# Fitting a nanobody to an acidic patch on a MoaD family protein

The binder covered a largely helical face of an archaeal MoaD family protein, along with the neighbouring loops. On this surface, several carboxylates surround aromatic and aliphatic side chains.

Target sequence: MVRVKLFANFREIAGTRELEIDAESVEELLKKLEESYPEFSRLYEYAIVMVNGRSVDDFSVRLEKNDVVALLPPVSGG

Starting nanobody (VHH): QVQLVESGGGLVQAGGSLRLSCAASGSTFFFFYQGWYRQAPGKQRELVAAIRGFGPADYADSVKGRFTLSRDNAKNTVYLQMNSLKPEDTAVYYCNVRRGNSYWGQGTQVTVSS

Predicted starting complex, target first:
Amino acid sequence: MVRVKLFANFREIAGTRELEIDAESVEELLKKLEESYPEFSRLYEYAIVMVNGRSVDDFSVRLEKNDVVALLPPVSGG
Amino acid sequence: QVQLVESGGGLVQAGGSLRLSCAASGSTFFFFYQGWYRQAPGKQRELVAAIRGFGPADYADSVKGRFTLSRDNAKNTVYLQMNSLKPEDTAVYYCNVRRGNSYWGQGTQVTVSS
């Protein structure tokens, strides 16, 4: 399981700050989250995605058990 | 830097088909908005089809049932399959992708003869 930390608009939509999800890549994780929370689709365009404290732009990056993925709000980057 | 390479335009008879491609390169970016716009001479640029997030695709009413937007994430490529083409579909077609910034292709001409 991968730990997901949800901030700001992501947290508000999901109604939680954290959840666990089974995913082998960032892309798969984001897809599964959108299936559960369709409104996430409009936030992804500007979102900052961090894996274990590091920002990533390559969403094919593989995830391992107990990795921490954070979704940060679009407002922080402009 | 993100670079977009558009292809697949050309001259086709009414009722024919074309498949437009837009390949993004220069990065491992995943785009959460990928779409096609078109602009006919003397008209405003209009949305044809787009995918936001992981789908489904949205289509302009004028192309529903005739055009299909799809993508190949492994190739970082989005496609527009255009079937049952009409002279009214004649335009320059522009690829647009977004991830924070908005990126546009140079455009590809589609000409549908009657």

All structures and binding effects described here were computed, and none was measured. Numbering is sequential along each chain, with no antibody scheme applied.

At the start, the binder's CDR1 lay against target L30, Y44, F59 and nearby acids. In CDR2, F54 nestled among target E27, L30, K31, E34 and Y44, while CDR3 reached target E45, A47, D57 and F59. Each trial edited the incumbent, the best design up to that point.

## Trial 1: T28N, F32M, G100R

Predicted affinity rose sharply with T28N, F32M and G100R. In CDR3, R100 kept glycine's backbone hydrogen bond to target E45 and added a salt bridge to D57. In CDR1, M32 retained the packing on target Y44, E45 and F59 but let go of L30, and N28 remained peripheral. Binder Y33 also settled against target E45. The new charge pair plausibly helped, though no edit was isolated. All three were carried forward.

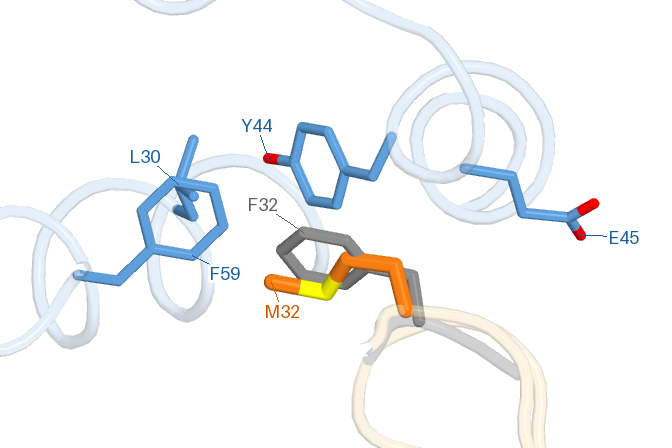
F32M beside target L30, Y44, E45 and F59, with the old side chain gray, the new one orange and the target's residues blue. Throughout, dashed lines are the polar contacts of just the one model drawn; only those that persist from model to model count as bonds in the text.

## Trial 2: Y33K

Y33K was predicted to weaken binding greatly. Lysine still lay against target E45 but formed no salt bridge, and the pose shifted. Binder N28 gained hydrogen bonds to the target backbone at D57 and F59, while F29 and F30 lost their packing. The tyrosine ring may have helped seat CDR1.

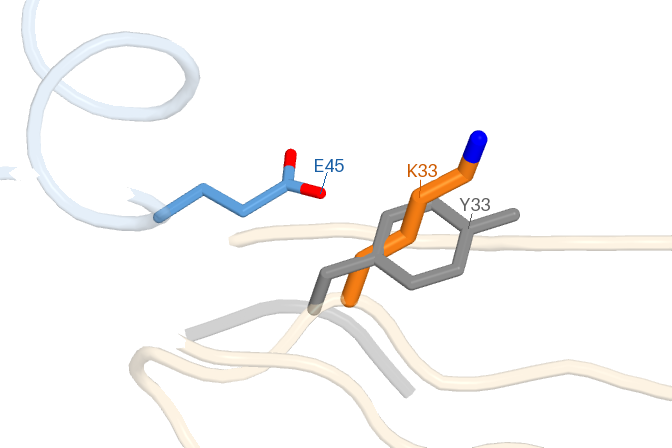
Y33K beside target E45.

## Trial 3: F29Q, F30R, M32L

The variant with F29Q, F30R and M32L underperformed in silico. R30 made a salt bridge to target E27 and stayed on F59, but Q29 only brushed D57, and L32 lost methionine's contact with E45. Binder R52 and R98 gained some packing. Branched leucine may have fitted less well than flexible methionine, although the edits could not be separated.

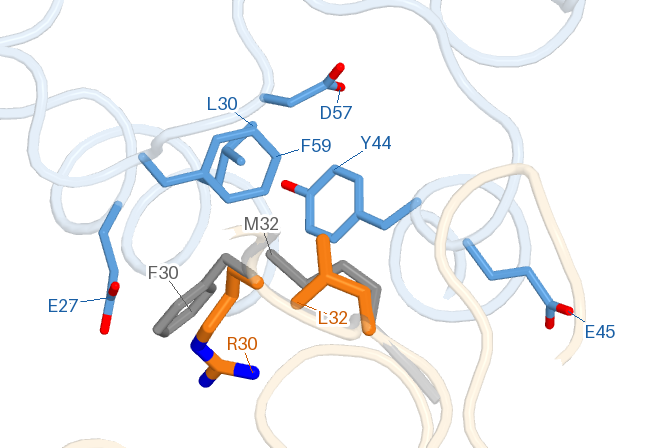
M32L and F30R with target E27, Y44, E45 and F59.

## Trial 4: F29N, R52K, G53R

Combining F29N, R52K and G53R gave what was expected to be a much weaker binder. In CDR2, K52 traded arginine's salt bridge with target E45 for a hydrogen bond to S41, and R53 paired with E27. N29 scarcely reached target D57. Binder Y33 came off target E45, and F54 lost its backbone hydrogen bond to E34, suggesting that the new charge pair came at the cost of the loop's fit.

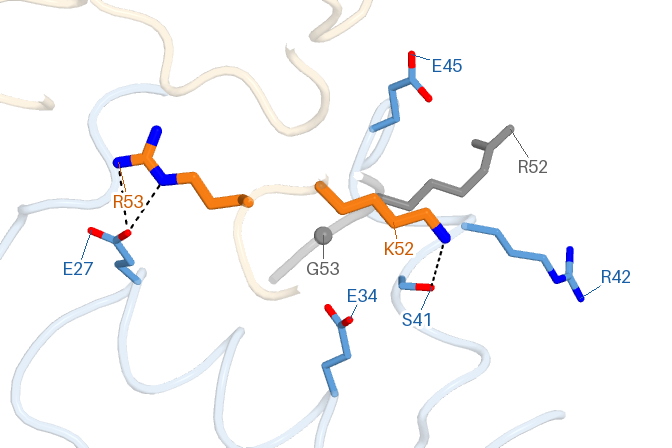
R52K and G53R near target E27, E34, S41 and E45.

## Trial 5: F29Q

F29Q alone left predicted affinity essentially unchanged. Phenylalanine had rested on target D57, whereas glutamine only grazed it. A ring against a carboxylate was apparently worth little here. The incumbent stayed.

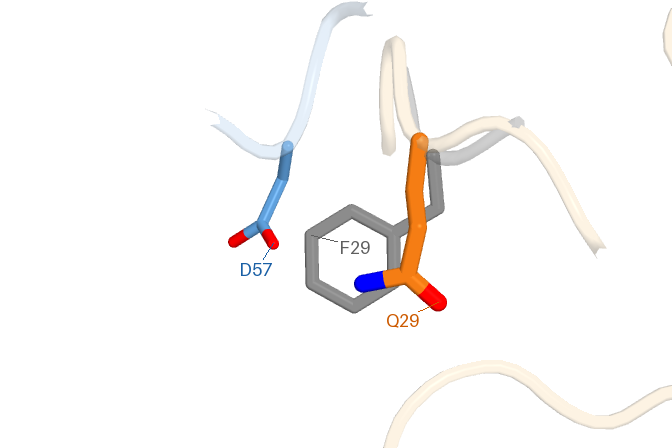
F29Q beside target D57.

## Trial 6: G55S

G55S was level with the incumbent by the score. Glycine had hardly met target E34, while serine hydrogen-bonded to it through both backbone and side chain. Such bonds may only repay the cost of displacing water. The edit was not kept.

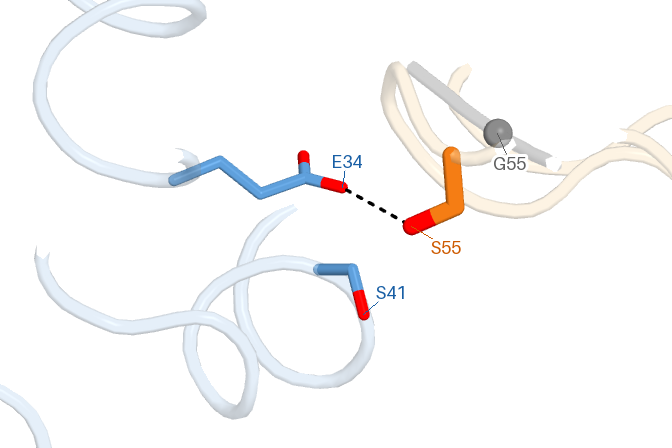
G55S near target E34 and S41.

## Trial 7: Y33E, F54D, R98F

With Y33E, F54D and R98F, predicted affinity fell steeply. No reliable binding geometry emerged, so only the old contacts could be read. The edits removed the rings at binder 33 and 54, and R98's salt bridge to target E45. They also introduced two carboxylates opposite an acidic surface, where repulsion was likely.

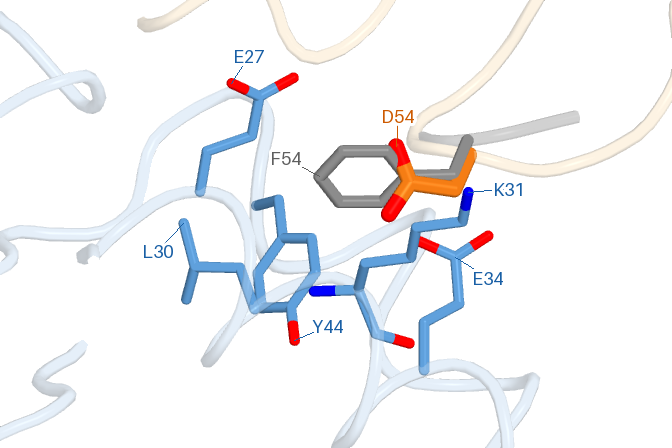
F54D laid onto the earlier pose, among target E27, L30, K31, E34 and Y44.

## Trial 8: F30N, Y33R, R100T

The F30N, Y33R and R100T variant was far inferior by the score. Its placement on the target was uncertain. It gave up F30's packing on target E27 and F59, Y33's ring against E45, and R100's salt bridge to D57, any of which could have mattered.

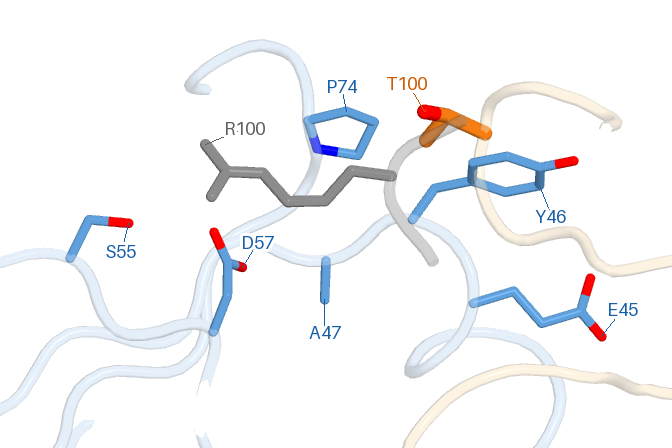
R100T laid onto the earlier pose, near target E45, Y46, A47 and D57.

## Trial 9: F29E, R52Y, G53S

Together, F29E, R52Y and G53S were predicted to weaken binding considerably. Y52 replaced the salt bridge to target E45 with hydrogen bonds to E45 and the S41 backbone. S53 bonded to target E34, E29 made little contact, and binder R99 gained contacts at target Y44 and E45. As in trial 4, however, Y33's packing and F54's backbone bond disappeared. Editing binder 52 and 53 again seemed to unsettle the surrounding fit.

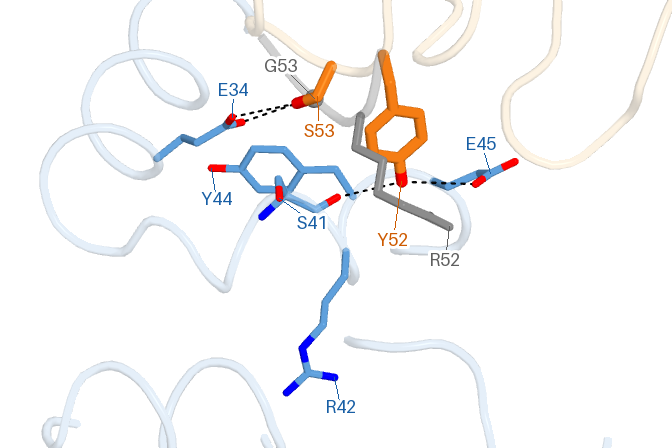
R52Y and G53S with target E34, S41, R42 and E45.

## Trial 10: F29Q, F30R, G55S

The combination of F29Q, F30R and G55S outperformed the incumbent in silico. R30 kept phenylalanine's packing on target F59 while adding a salt bridge to E27 and a backbone hydrogen bond to D57. Arginine suits such a spot, offering a long aliphatic stem and a charged tip. S55 again bonded to target E34, and Q29 barely reached D57.

Since the other two edits had been neutral singly, F30R was the likely contributor, though it was never tried alone. The contrast with trial 3 cast suspicion on M32L, but that variant also lacked G55S. All three edits joined the incumbent.

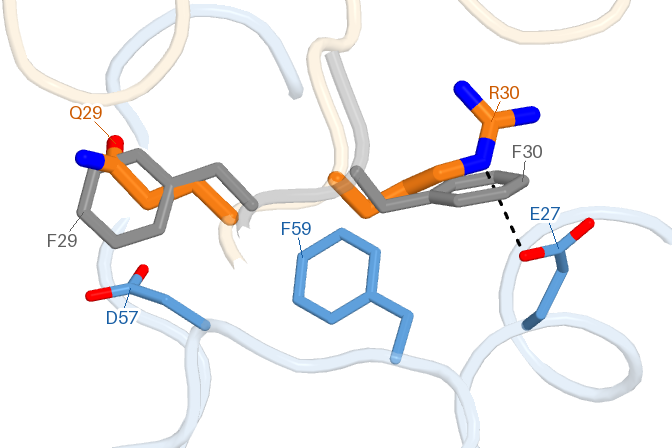
F30R and F29Q with target E27, D57 and F59.

## Trial 11: R52Y

Predicted affinity fell a long way with R52Y alone. In this incumbent, R52 only skimmed target E34, S41 and E45, whereas tyrosine packed against S41 and R42. The contacts did not explain the loss.

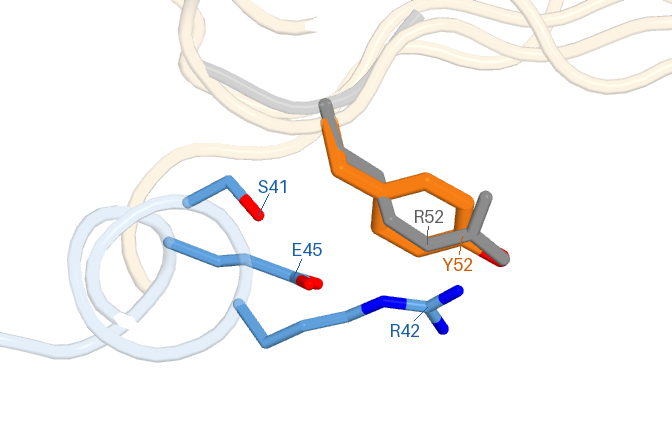
R52Y near target S41, R42 and E45.

## Trial 12: F54N, R99D, R100L

F54N, R99D and R100L made the design a far weaker binder in the prediction, and no dependable pose was found. The ring that had lain against target L30 and Y44 was gone, as were both CDR3 salt bridges to D57. Aspartate at binder 99 may also have repelled that acid.

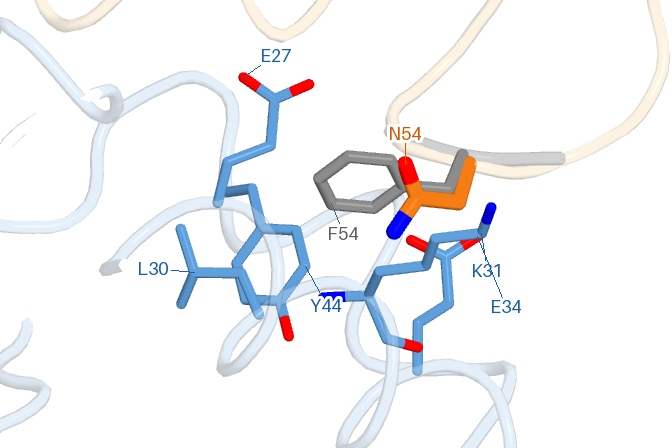
F54N laid onto the earlier pose, among target E27, L30, K31, E34 and Y44.

## Trial 13: R99K, R100E, N101I

A CDR3 carrying R99K, R100E and N101I underperformed badly in silico. K99 preserved a salt bridge to target D57 but lost the hydrogen bond to A47 and the packing on F59. E100 lost arginine's bonds to target E45 and D57, as might be expected of an acid facing acids. I101 stayed marginal, and binder R30 lost its backbone bond to target D57.

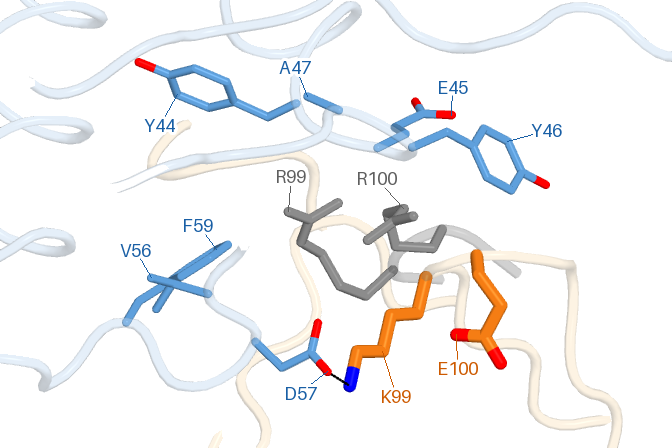
R99K and R100E near target E45, A47, D57 and F59.

## Trial 14: Y33H, R99N, R100W

By the score, the design with Y33H, R99N and R100W was markedly inferior. H33 added a hydrogen bond to target E45, and binder M32 packed there too. N99 and W100, however, made only glancing contacts, leaving target D57 without either salt bridge. Binder N28 and R30 also lost contacts, suggesting that CDR1 loosened along with CDR3.

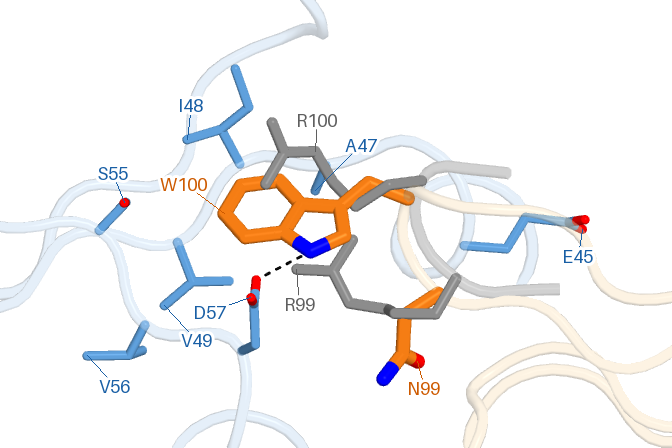
R100W and R99N near target E45, A47 and D57.

## Trial 15: R99L

R99L was predicted to strengthen binding substantially. Leucine gave up the salt bridge to target D57 and the hydrogen bond to the A47 backbone, and simply packed on D57 and F59. CDR1 gained packing as well, with Q29 on target D57, R30 on E27 and M32 on E45. Because binder R100 already paired with D57, a second arginine may have been redundant, and a compact hydrophobe probably suited F59 better. This became the incumbent.

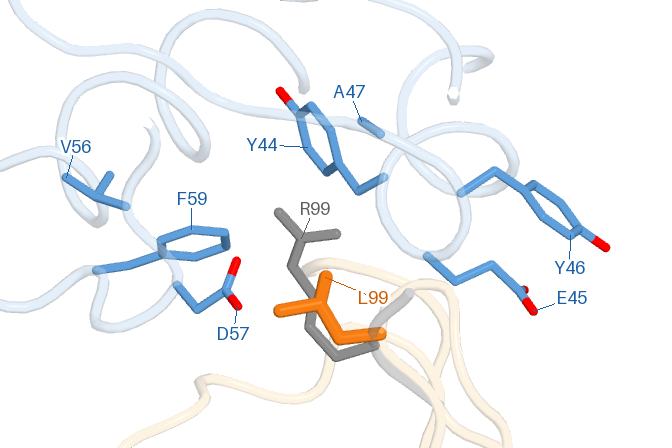
R99L with target A47, D57 and F59.

## Trial 16: Y33F, F54G, L99I

Predicted affinity dropped heavily with Y33F, F54G and L99I. The variant could not be placed with confidence. Glycine removed all of F54's side-chain packing, the most obvious suspect, but losing Y33's hydroxyl or reshaping the side chain against target F59 could also have contributed.

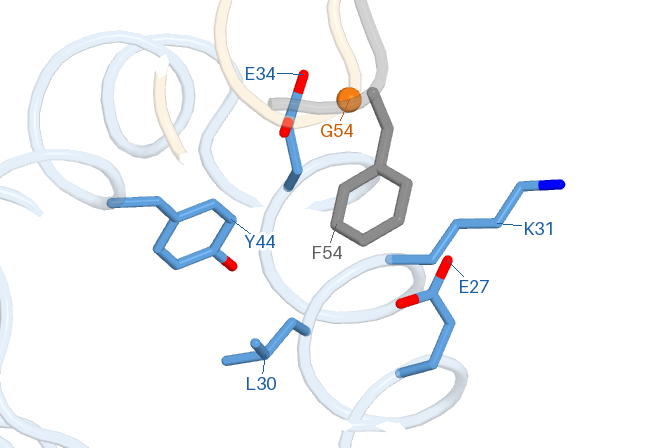
F54G laid onto the earlier pose, among target E27, L30, K31, E34 and Y44.

## Trial 17: G53P

The G53P variant was expected to be a much weaker binder, and it lacked a credible pose. Glycine had made only slight contact with target E34, S41 and Y44, so its value probably lay in its small size or backbone freedom next to binder F54.

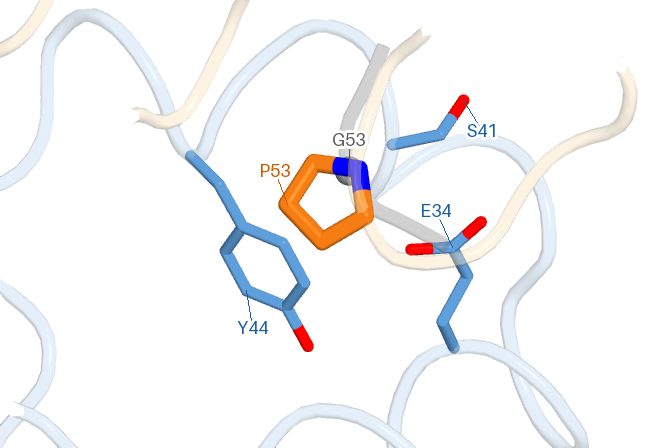
G53P laid onto the earlier pose, near target E34, S41 and Y44.

## The final design

The best design came from trial 15 and carried T28N, F29Q, F30R, F32M, G55S, R99L and G100R. Its interface was modelled with confidence, and its predicted affinity was far above that of the start.

Final sequence: QVQLVESGGGLVQAGGSLRLSCAASGSNQRFMYQGWYRQAPGKQRELVAAIRGFSPADYADSVKGRFTLSRDNAKNTVYLQMNSLKPEDTAVYYCNVRLRNSYWGQGTQVTVSS

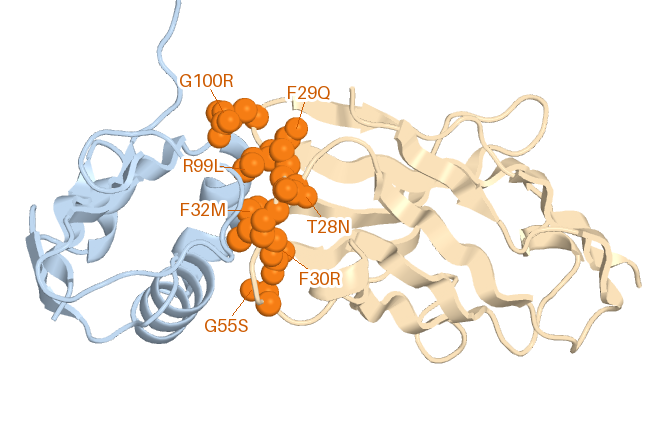
The final complex, with the target pale blue, the binder pale orange and side chains that differ from the start as orange spheres.

## What this target wants

The predictions favor hydrophobic side chains on the target's nonpolar patches, with arginines reaching the surrounding acids. On the binder, that meant F54 against target L30 and Y44, M32 against Y44 and F59, and L99 against F59. Binder R30, R98 and R100 paired with target E27, E45 and D57, respectively. Among these six positions, only the preference for leucine over arginine at 99 was isolated, though every variant that replaced F54 or R100 fared far worse.

The predictions also favor keeping binder Y33, R52 and G53, where single edits were costly, even though R52 ended up near the like-charged target R42. Positions 29 and 55 tolerated the small polar changes tried singly. They argue against adding acids opposite this surface, stripping the ring from binder 54 or stiffening the backbone beside it. Extra hydrogen bonds and salt bridges did not reliably raise predicted affinity, and one of the largest gains came from trading a salt bridge for packing.